An isoleucine at the end of a helix, flanked by a methionine and a glycine, offered both a hydrophobic side chain and an accessible backbone at this site on the ribonuclease VapC from Nocardioides. The binder was a nanobody of 113 residues. All structures and outcomes described here came from computation, and none was measured at the bench.

Target sequence: MYTAYVDSSLLVKVMLEEVESAAVREWVSGNIVLVSSRLLEAEMRRVAARSGIPQADASEALSYVNLVDVPPSAYFGAGIHPDPDLRTLDALHVTVATMIGVDAIATYDVKMAATANAVGLAVITPS

Starting nanobody: EVQLVESGGGVVQPGGSLRLSCVASRISLSSHNMAWYRQTPGNQRDWLATIVSDGETLYADSVKGRFTVSRDNAKNTVYLQMNSLRPEDTALYYCRDYDDKYWGQGTLVTVSS

This is the structural model for those sequences.
């Protein structure tokens, strides 16, 4: 089974109407196992609130993804991440992704993609 | 040559318990991240749990509090203790060695009355 860690830059396309949204909706319905941290839930619900989107739509998008609570050790791992320019939330996402043991990071964020490549993870950008 | 072999699957009533084992040959698991996955009869594929090389554990929301992953390095074995089993837990259960990308053959768990 192929496992991808998804971030908000990707999953928001499910509840928005952007050029990539059709590709993302098809992709999340496919055979890839989708995982993320509970940070993603907060991020998705904040986007829905800011954009006037019903919380039910955020819940539906999140239903594609296996969520995990961020473990205490991930905060230490994110804090000591060797890239000094990596933002804290991105460092937490990458740290949890490596702890889960994923094959890829699925993202539209260029910094996250570069970070994934630096640690030997494949990058998925549906289009 | 490297093999991961799951065992301990079977038929159990709702509310029951099973312990799955994953035994490795020709590699040592003591420094590896190991995970459990399942595939249901409807072809839904789930990540369930990971045990990190340092012993830390992560669980998907769907099994947290009911399932426990553990390892015994002396036996080169990873376990999944499954409690409070439900019919929706019926699936083929796989272990994975993430670091070397090996999969087991799977063990079938059926939860029915």
């Amino acid at each position: 089974m192929y496992t991808a860690y998804v971030d908000s830059s990707l999953l928001v396309k499910v509840m928005l109407e952007e050029v990539e949204s059709a590709a993302v909706r098809e992709w999340v319905s496919g055979n890839i196992v989708l995982v993320s941290s509970r940070l993603l839930e907060a991020e998705m619900r904040r986007v829905a609130a800011r954009s006037g989107i019903p919380q039910a739509d955020a819940s539906e998008a999140l239903s594609y993804v296996n969520l995990v609570d961020v473990p205490p050790s991930a905060y230490f791992g994110a804090g000591i991440h060797p890239d000094p320019d990596l933002r804290t939330l991105d460092a937490l996402h990458v740290t949890v992704a490596t702890m889960i043991g994923v094959d890829a990071i699925a993202t539209y964020d260029v910094k996250m993609a570069a970070t994934a490549n630096a640690v030997g993870l494949a990058v998925i950008t549906p289009s | 040559e490297v093999q991961l072999v799951e065992s301990g699957g079977g038929v159990v009533q709702p509310g029951g318990s099973l312990r799955l084992s994953c035994v490795a040959s020709r590699i040592s698991l003591s420094s590896h991240n190991m995970a459990w996955y399942r595939q249901t009869p409807g072809n839904q594929r789930d990540w369930l749990a990971t045990i990190v090389s340092d012993g830390e554990t992560l669980y998907a929301d769907s099994v947290k509090g009911r399932f426990t992953v553990s390892r015994d390095n002396a036996k080169n074995t990873v376990y999944l203790q499954m409690n409070s089993l439900r019919p929706e837990d019926t699936a083929l259960y796989y272990c994975r060695d993430y670091d070397d990308k090996y999969w087991g053959q799977g063990t079938l768990v059926t939860v029915s009355s």

Numbering runs sequentially along each chain and follows no antibody scheme. At the start, the nanobody's CDR2 residues Thr50, Val52 and Leu58 covered the target's Met99 and that isoleucine, Ile100, while CDR3 reached the following loop, from Gly101 to Asp103. The framework lay against the target's N-terminus and strands. Each trial was compared with the best design so far, called the reference. Substituted residues always belong to the nanobody.

## Trial 1: Position 52

Val52 to Leu was predicted to be advantageous. This CDR2 residue rested against the target's Met99 both before and after the substitution. Leucine is longer by one carbon and may have fitted more closely against the flexible, nonpolar methionine, although it found no new partner. The Leu52 design became the reference.

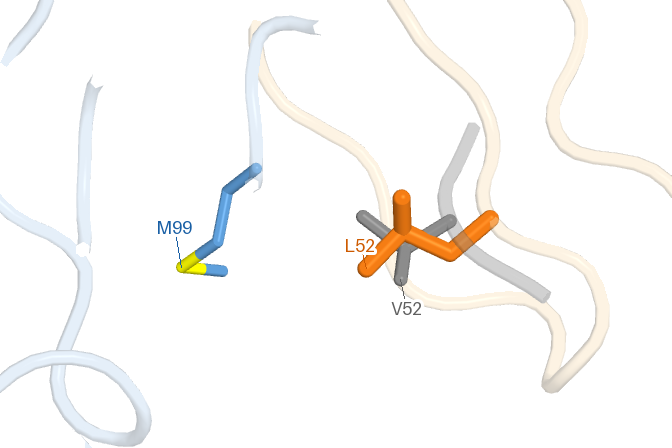
Val52 to Leu beside Met99, with the old side chain in gray, the new one in orange and the target in blue. Only one of the repeated predictions is pictured each time, with dashes for its possible hydrogen bonds; a bond that most other predictions lack is treated as absent in the text.

## Trial 2: Positions 58 and 96

Leu58 to Ile together with Arg96 to Lys was predicted to be damaging. Ile58 kept the leucine's contacts with the target's Val68, Pro71 and Met99 and added Ile100. In CDR3, Lys96 preserved the salt bridge to the target's Asp103. The framework's Asp61 even gained contacts with the target's Val68 and Asp69 backbone, so nothing obvious explained the decline. Neither substitution was kept.

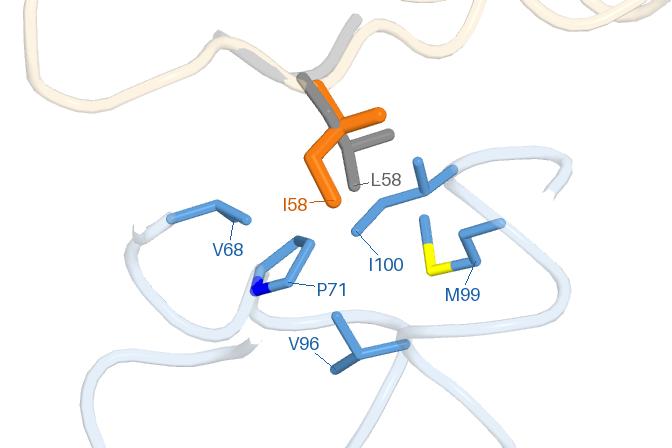
Leu58 to Ile among the target's Val68, Pro71, Met99 and Ile100.

## Trial 3: Positions 59 and 96

The combination of Tyr59 to Phe and Arg96 to Ser was predicted to be severely damaging, and the nanobody could no longer be placed reliably. Tyr59, in CDR2, had only grazed the target's Leu67 and Val68, whereas Arg96 had paired with Asp103. A short, neutral serine cannot form that salt bridge, making it the likelier culprit, though it was not tested alone. Both were discarded.

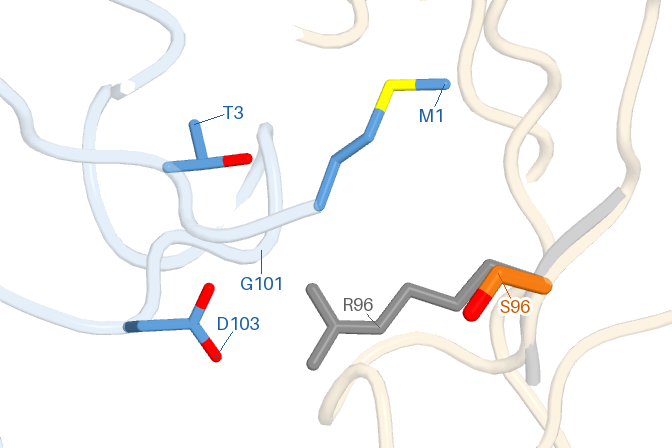
Arg96 to Ser, overlaid on the reference pose, near the target's Gly101 and Asp103.

## Trial 4: Positions 59 and 98

Tyr59 to Phe, this time with Tyr98 to His, was predicted to be advantageous. Phe59 remained at the margin of the target's Leu67 and Val68. In CDR3, His98 lay against the target's Gly101 and hydrogen-bonded to its backbone, as the tyrosine had in the reference. The framework's Arg45 gained a hydrogen bond to the backbone of the target's Asn31. Neither substitution could be credited separately, and both were carried forward. Phe59 was evidently acceptable here, strengthening the suspicion against Ser96.

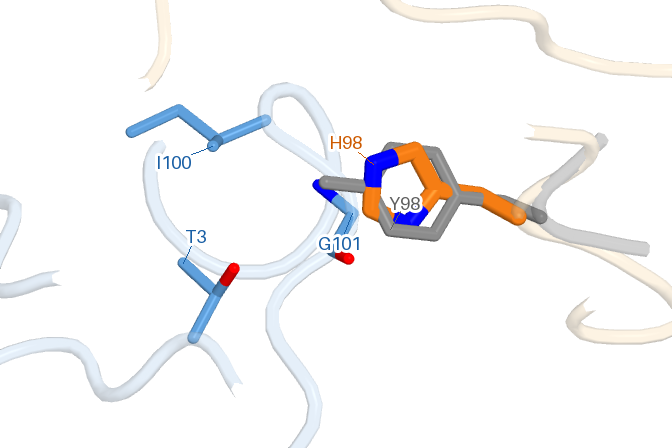
Tyr98 to His next to the target's Ile100 and Gly101.

## Trial 5: Position 96

On its own, Arg96 to Pro was predicted to be highly damaging. The salt bridge to the target's Asp103 disappeared, and proline made no lasting contact in its place. Further away, Arg45 stopped pressing against the target's Asn31, and Leu58 lost the target's Pro71. Besides removing the charge, proline restricts the backbone and may have distorted the base of CDR3. Arg96 stayed.

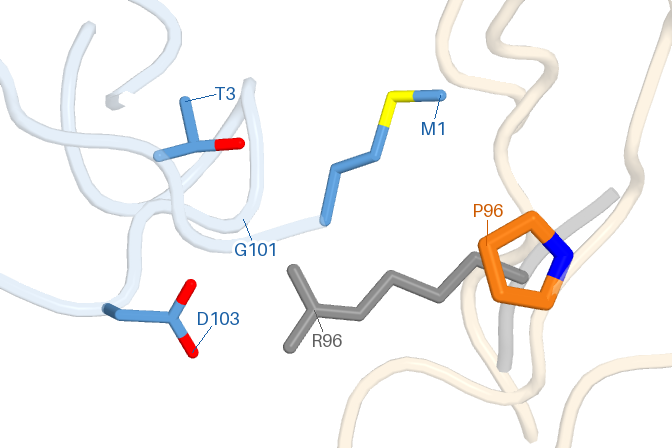
Arg96 to Pro, with the target's Met1, Thr3, Gly101 and Asp103.

## Trial 6: Position 58

Leu58 to Glu was predicted to be very damaging, leaving no dependable model of the complex. The leucine had nestled among the target's Val68, Pro71 and Met99. A carboxylate there would probably have to shed water without finding a compensating charge, with the target's acidic Asp69 also nearby. The reference was unchanged.

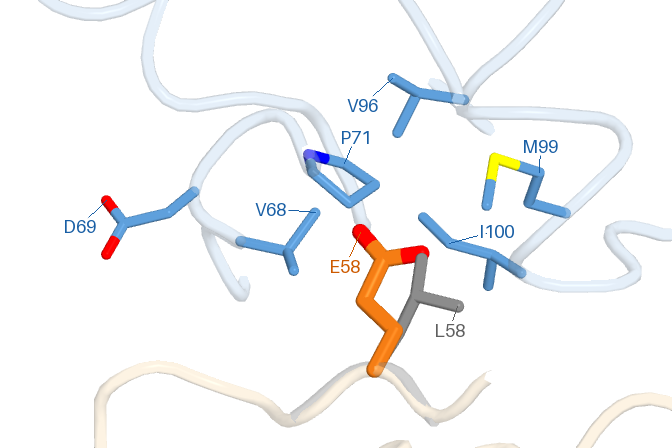
Leu58 to Glu, overlaid on the reference pose, among the target's Val68, Asp69, Pro71 and Met99.

## Trial 7: Positions 59 and 98

Changing Phe59 to Val and His98 to Phe was predicted to be advantageous. The smaller Val59 brushed only the target's Val68. Phe98 still lay against the target's Gly101, but its side chain could not hydrogen-bond as histidine's could, and that bond was gone. So was the bond from Arg45 to the target's Asn31. These losses did not account for an improvement, but the pair entered the reference.

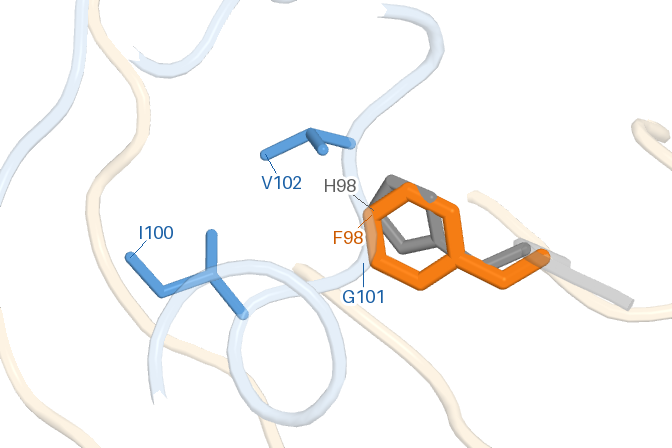
His98 to Phe beside the target's Ile100, Gly101 and Val102.

## Trial 8: Positions 50 and 96

Thr50 to Ala with Arg96 to Lys was predicted to be strongly damaging. Thr50 had both leaned on the target's Ile100 and hydrogen-bonded to its backbone, whereas alanine only skimmed Met99 and Ile100. Lys96 again held the salt bridge to Asp103. New contacts, from the nanobody's Trp47 to the Ile100 backbone and from Phe98 to Met99, did not compensate. Losing the threonine was a plausible cause, but Lys96 had also appeared in an earlier setback. Neither was retained.

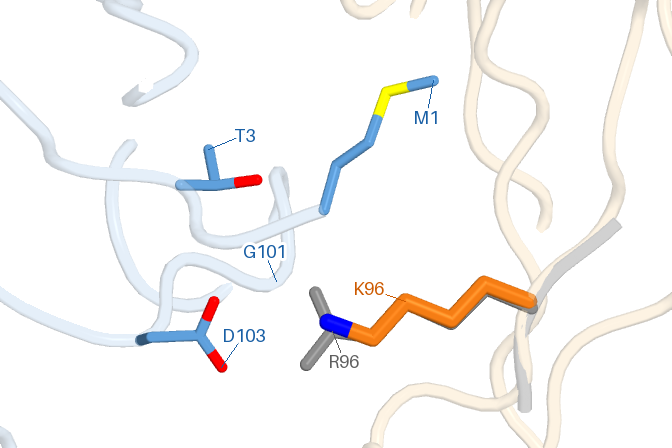
Arg96 to Lys near the target's Gly101 and Asp103.

## Trial 9: Position 50

Thr50 to Asp alone was predicted to be severely damaging, and no trustworthy binding arrangement emerged. Threonine offers a hydroxyl that can donate a hydrogen bond and a methyl group suited to the target's Ile100. Aspartate has neither, and would probably have placed a negative charge near backbone carbonyls and hydrophobic side chains. The threonine remained.

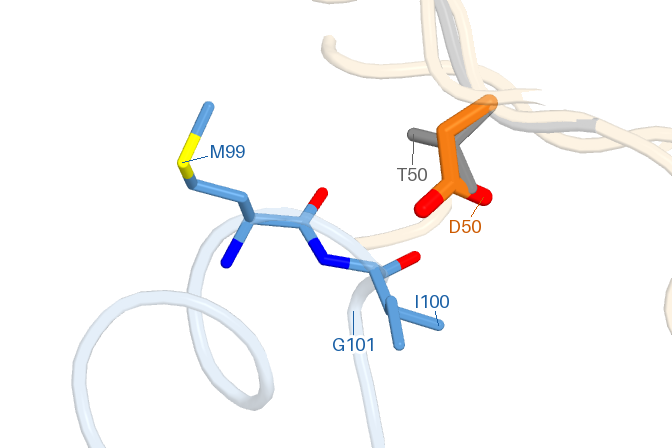
Thr50 to Asp, overlaid on the reference pose, beside the target's Met99, Ile100 and Gly101.

## Trial 10: Positions 50 and 52

A heavily damaging effect was predicted for Thr50 to Arg combined with Leu52 to Phe. Arg50 hydrogen-bonded to the backbone of the target's Thr98, Met99 and Ile100 and lay along the latter two. Phe52 kept the contact with Met99, and Arg45 regained its bond to the target's Asn31. The richer contacts did not explain the result; crowding by two larger side chains or partial burial of a charge may have outweighed them. The pair was dropped.

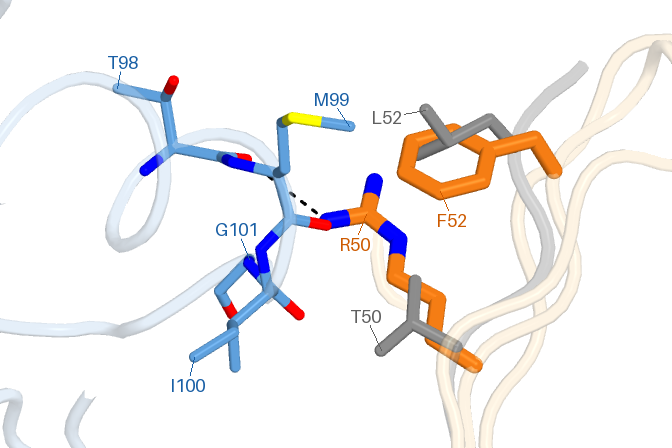
Thr50 to Arg and Leu52 to Phe against the target's Thr98, Met99, Ile100 and Gly101.

## Trial 11: Position 59

Val59 to Tyr, restoring the starting residue, was predicted to be very damaging. Valine had grazed the target's Val68, and tyrosine did little more, also brushing Leu67. Such faint contacts could not explain so large an effect, which may have arisen within the nanobody itself. Val59 was kept, and the result suggested that it had contributed to the gain in trial 7.

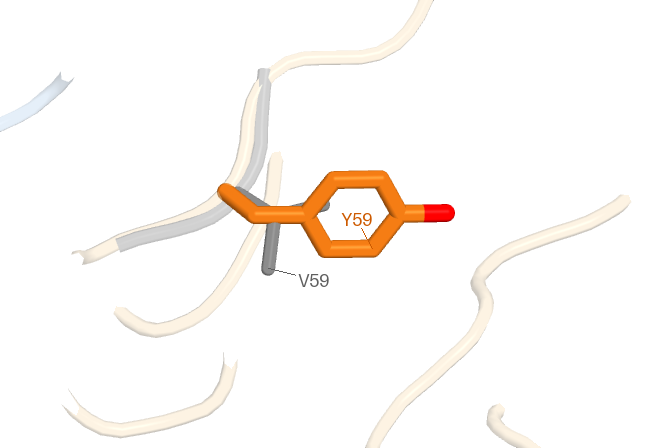
Val59 to Tyr, with no target residue near enough to be drawn.

## Trial 12: Positions 56 and 101

Glu56 to Ile with Lys101 to Tyr was predicted to be tolerated, with no appreciable change. In CDR2, Ile56 gave up the glutamate's hydrogen bond to the target's Ser73 and only lightly touched Ser73 and Met99. In CDR3, Lys101 had made no persistent contact, and tyrosine just reached the target's Asp103. Both positions appeared peripheral, and the reference stood.

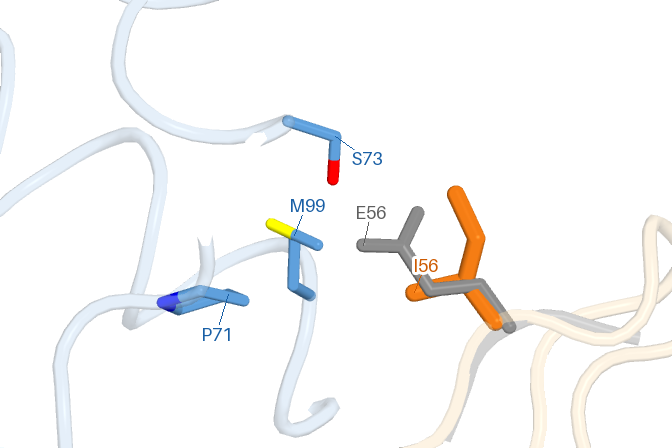
Glu56 to Ile near the target's Pro71, Ser73 and Met99.

## Trial 13: Positions 58 and 98

Together, Leu58 to Phe and Phe98 to Leu were predicted to be highly damaging. Phe58 retained the target's Pro71 and Met99 but lost Val68, while Leu98 still met Gly101. The nanobody's Tyr37 lost its hydrogen bond to the target's Thr3 and Leu52 came away from Met99, although Arg45 bonded to the Asn31 backbone. The bulkier ring at position 58 may have shifted the interface, but its effect was not isolated. Both were set aside.

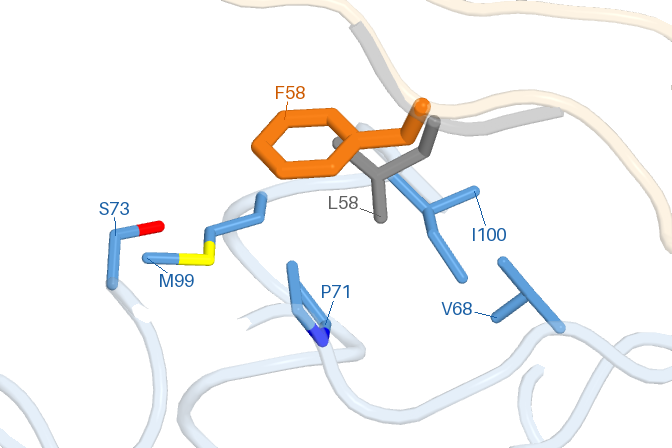
Leu58 to Phe among the target's Val68, Pro71, Met99 and Ile100.

## Trial 14: Position 56

By itself, Glu56 to Ile was again predicted to be tolerated, leaving the design about level with the reference. The hydrogen bond to the target's Ser73 once more gave way to glancing contacts with Ser73 and Met99. That bond therefore seemed dispensable, perhaps because water competes well at the edge of an interface. With nothing gained, Glu56 stayed.

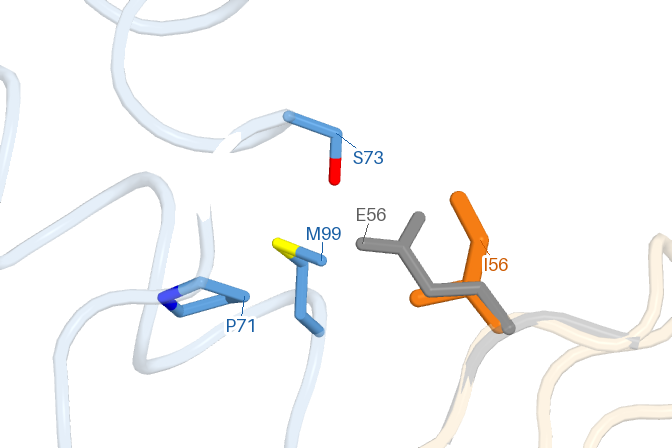
Glu56 to Ile alongside the target's Pro71, Ser73 and Met99.

## Trial 15: Positions 50 and 59

Thr50 to Trp plus Val59 to Phe was predicted to be severely damaging, with the nanobody's placement becoming uncertain. Tryptophan probably could not fit where threonine had met the side chain and backbone of the target's Ile100. Phe59 had been present in an earlier, well-defined complex, so suspicion fell mainly on Trp50, though both may have contributed. Neither went forward.

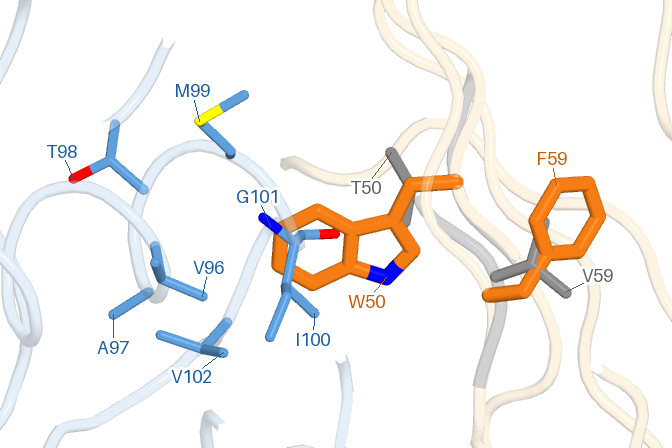
Thr50 to Trp and Val59 to Phe, overlaid on the reference pose, with the target's Val96 through Val102.

## Trial 16: Positions 58 and 98

The pairing of Leu58 to Lys and Phe98 to Tyr was predicted to be very damaging and yielded no convincing complex. Tyrosine had already sat against the target's Gly101 in the starting design. The more probable cause was lysine, which, like glutamate before it, would bring a charge to the hydrophobic patch of Val68, Pro71 and Met99. The reference kept both its residues.

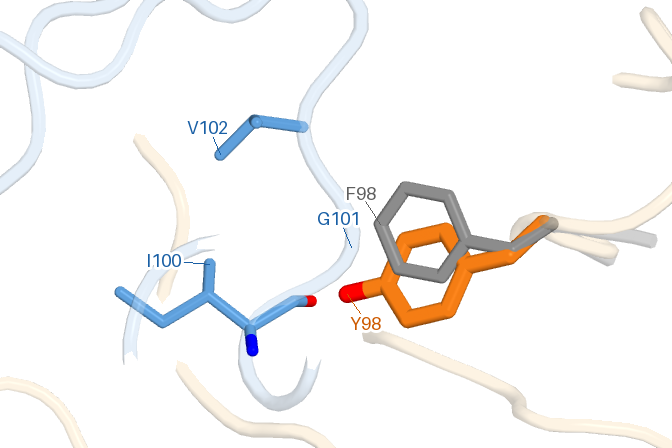
Phe98 to Tyr, overlaid on the reference pose, near the target's Ile100, Gly101 and Val102.

## Trial 17: Positions 52 and 56

Leu52 to Phe with Glu56 to His was predicted to be strongly damaging, and the binding mode was left unresolved. Leu52 had contacted the target's Met99, and Glu56 its Ser73. Because the Ser73 bond had seemed expendable, its loss was an unlikely explanation. Phe52 had now featured in two large setbacks, hinting at too much bulk beside Met99, although His56 could not be cleared. Both were rejected.

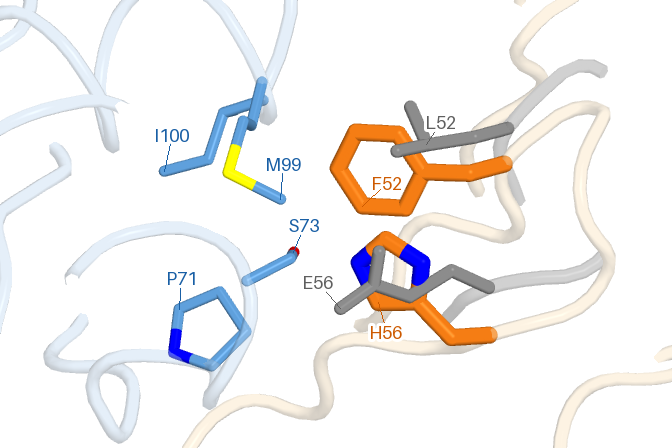
Glu56 to His and Leu52 to Phe, overlaid on the reference pose, near the target's Pro71, Ser73, Met99 and Ile100.

## Trial 18: Position 98

Phe98 to Asn was predicted to be advantageous. Where the ring had rested against the target's Gly101, asparagine hydrogen-bonded to the backbone of Ile100, and the nanobody's Arg96 gained a hydrogen bond to the Gly101 backbone. A compact amide suits exposed peptide groups at the end of a helix, and it may also have left the arginine more room. Asn98 was carried forward.

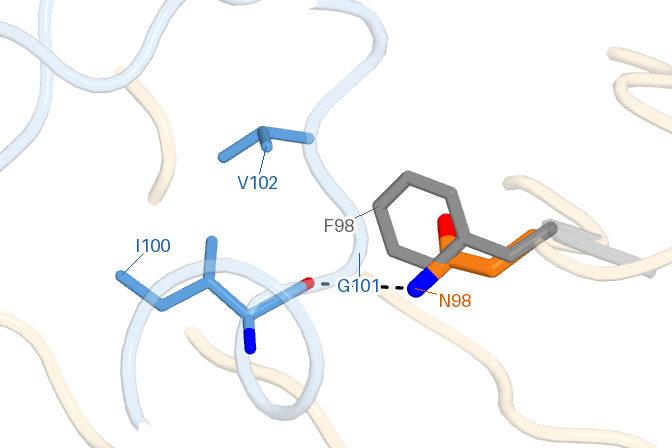
Phe98 to Asn beside the target's Ile100, Gly101 and Val102.

## What the target wants

The design from trial 18 was the best overall, differing from the start by Val52 to Leu, Tyr59 to Val and Tyr98 to Asn. It was predicted to be far better than the starting nanobody, with a confidently modelled interface.

Final nanobody: EVQLVESGGGVVQPGGSLRLSCVASRISLSSHNMAWYRQTPGNQRDWLATILSDGETLVADSVKGRFTVSRDNAKNTVYLQMNSLRPEDTALYYCRDNDDKYWGQGTLVTVSS

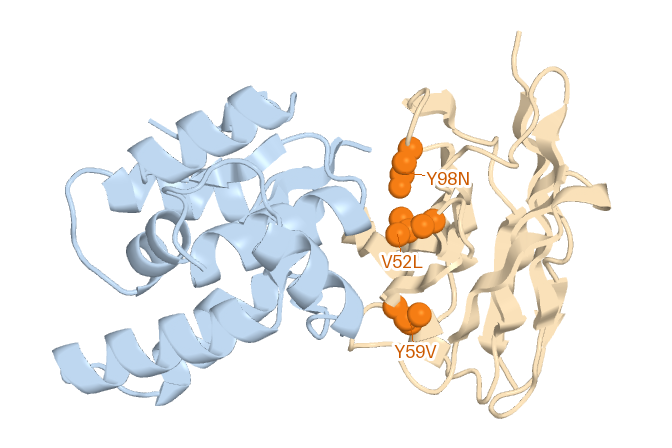
The whole final complex, with the target in pale blue, the nanobody in pale orange and the side chains that differ from the start as orange spheres.

The predictions favored a close, modestly sized cover for the target's Pro71, Met99 and Ile100. On the nanobody, that meant threonine at position 50, combining nonpolar contact with a backbone hydrogen bond, and leucines at 52 and 58. In CDR3 they favored arginine at 96, paired with the target's Asp103, and asparagine at 98, bonded to the Ile100 backbone, although aromatic residues had also served there. Valine was preferred to tyrosine at 59 for reasons the contacts did not reveal, while positions 56 and 101 allowed some freedom.

The unchanged framework supplied the rest, though none of it was varied. Tyr37, Arg45, Tyr94 and Trp103 surrounded the target's Met1, Trp47 met its Val35, Val68 and Ile100, and Asp61 and Lys64 formed salt bridges with its Arg38 and Asp69, respectively.

The predictions argued against a charge at nanobody positions 50 or 58 and against giving up Arg96, since even lysine appeared only in poorer designs. Large rings at 50, 52 or 58 also looked unfavorable, although each was tested only alongside another substitution.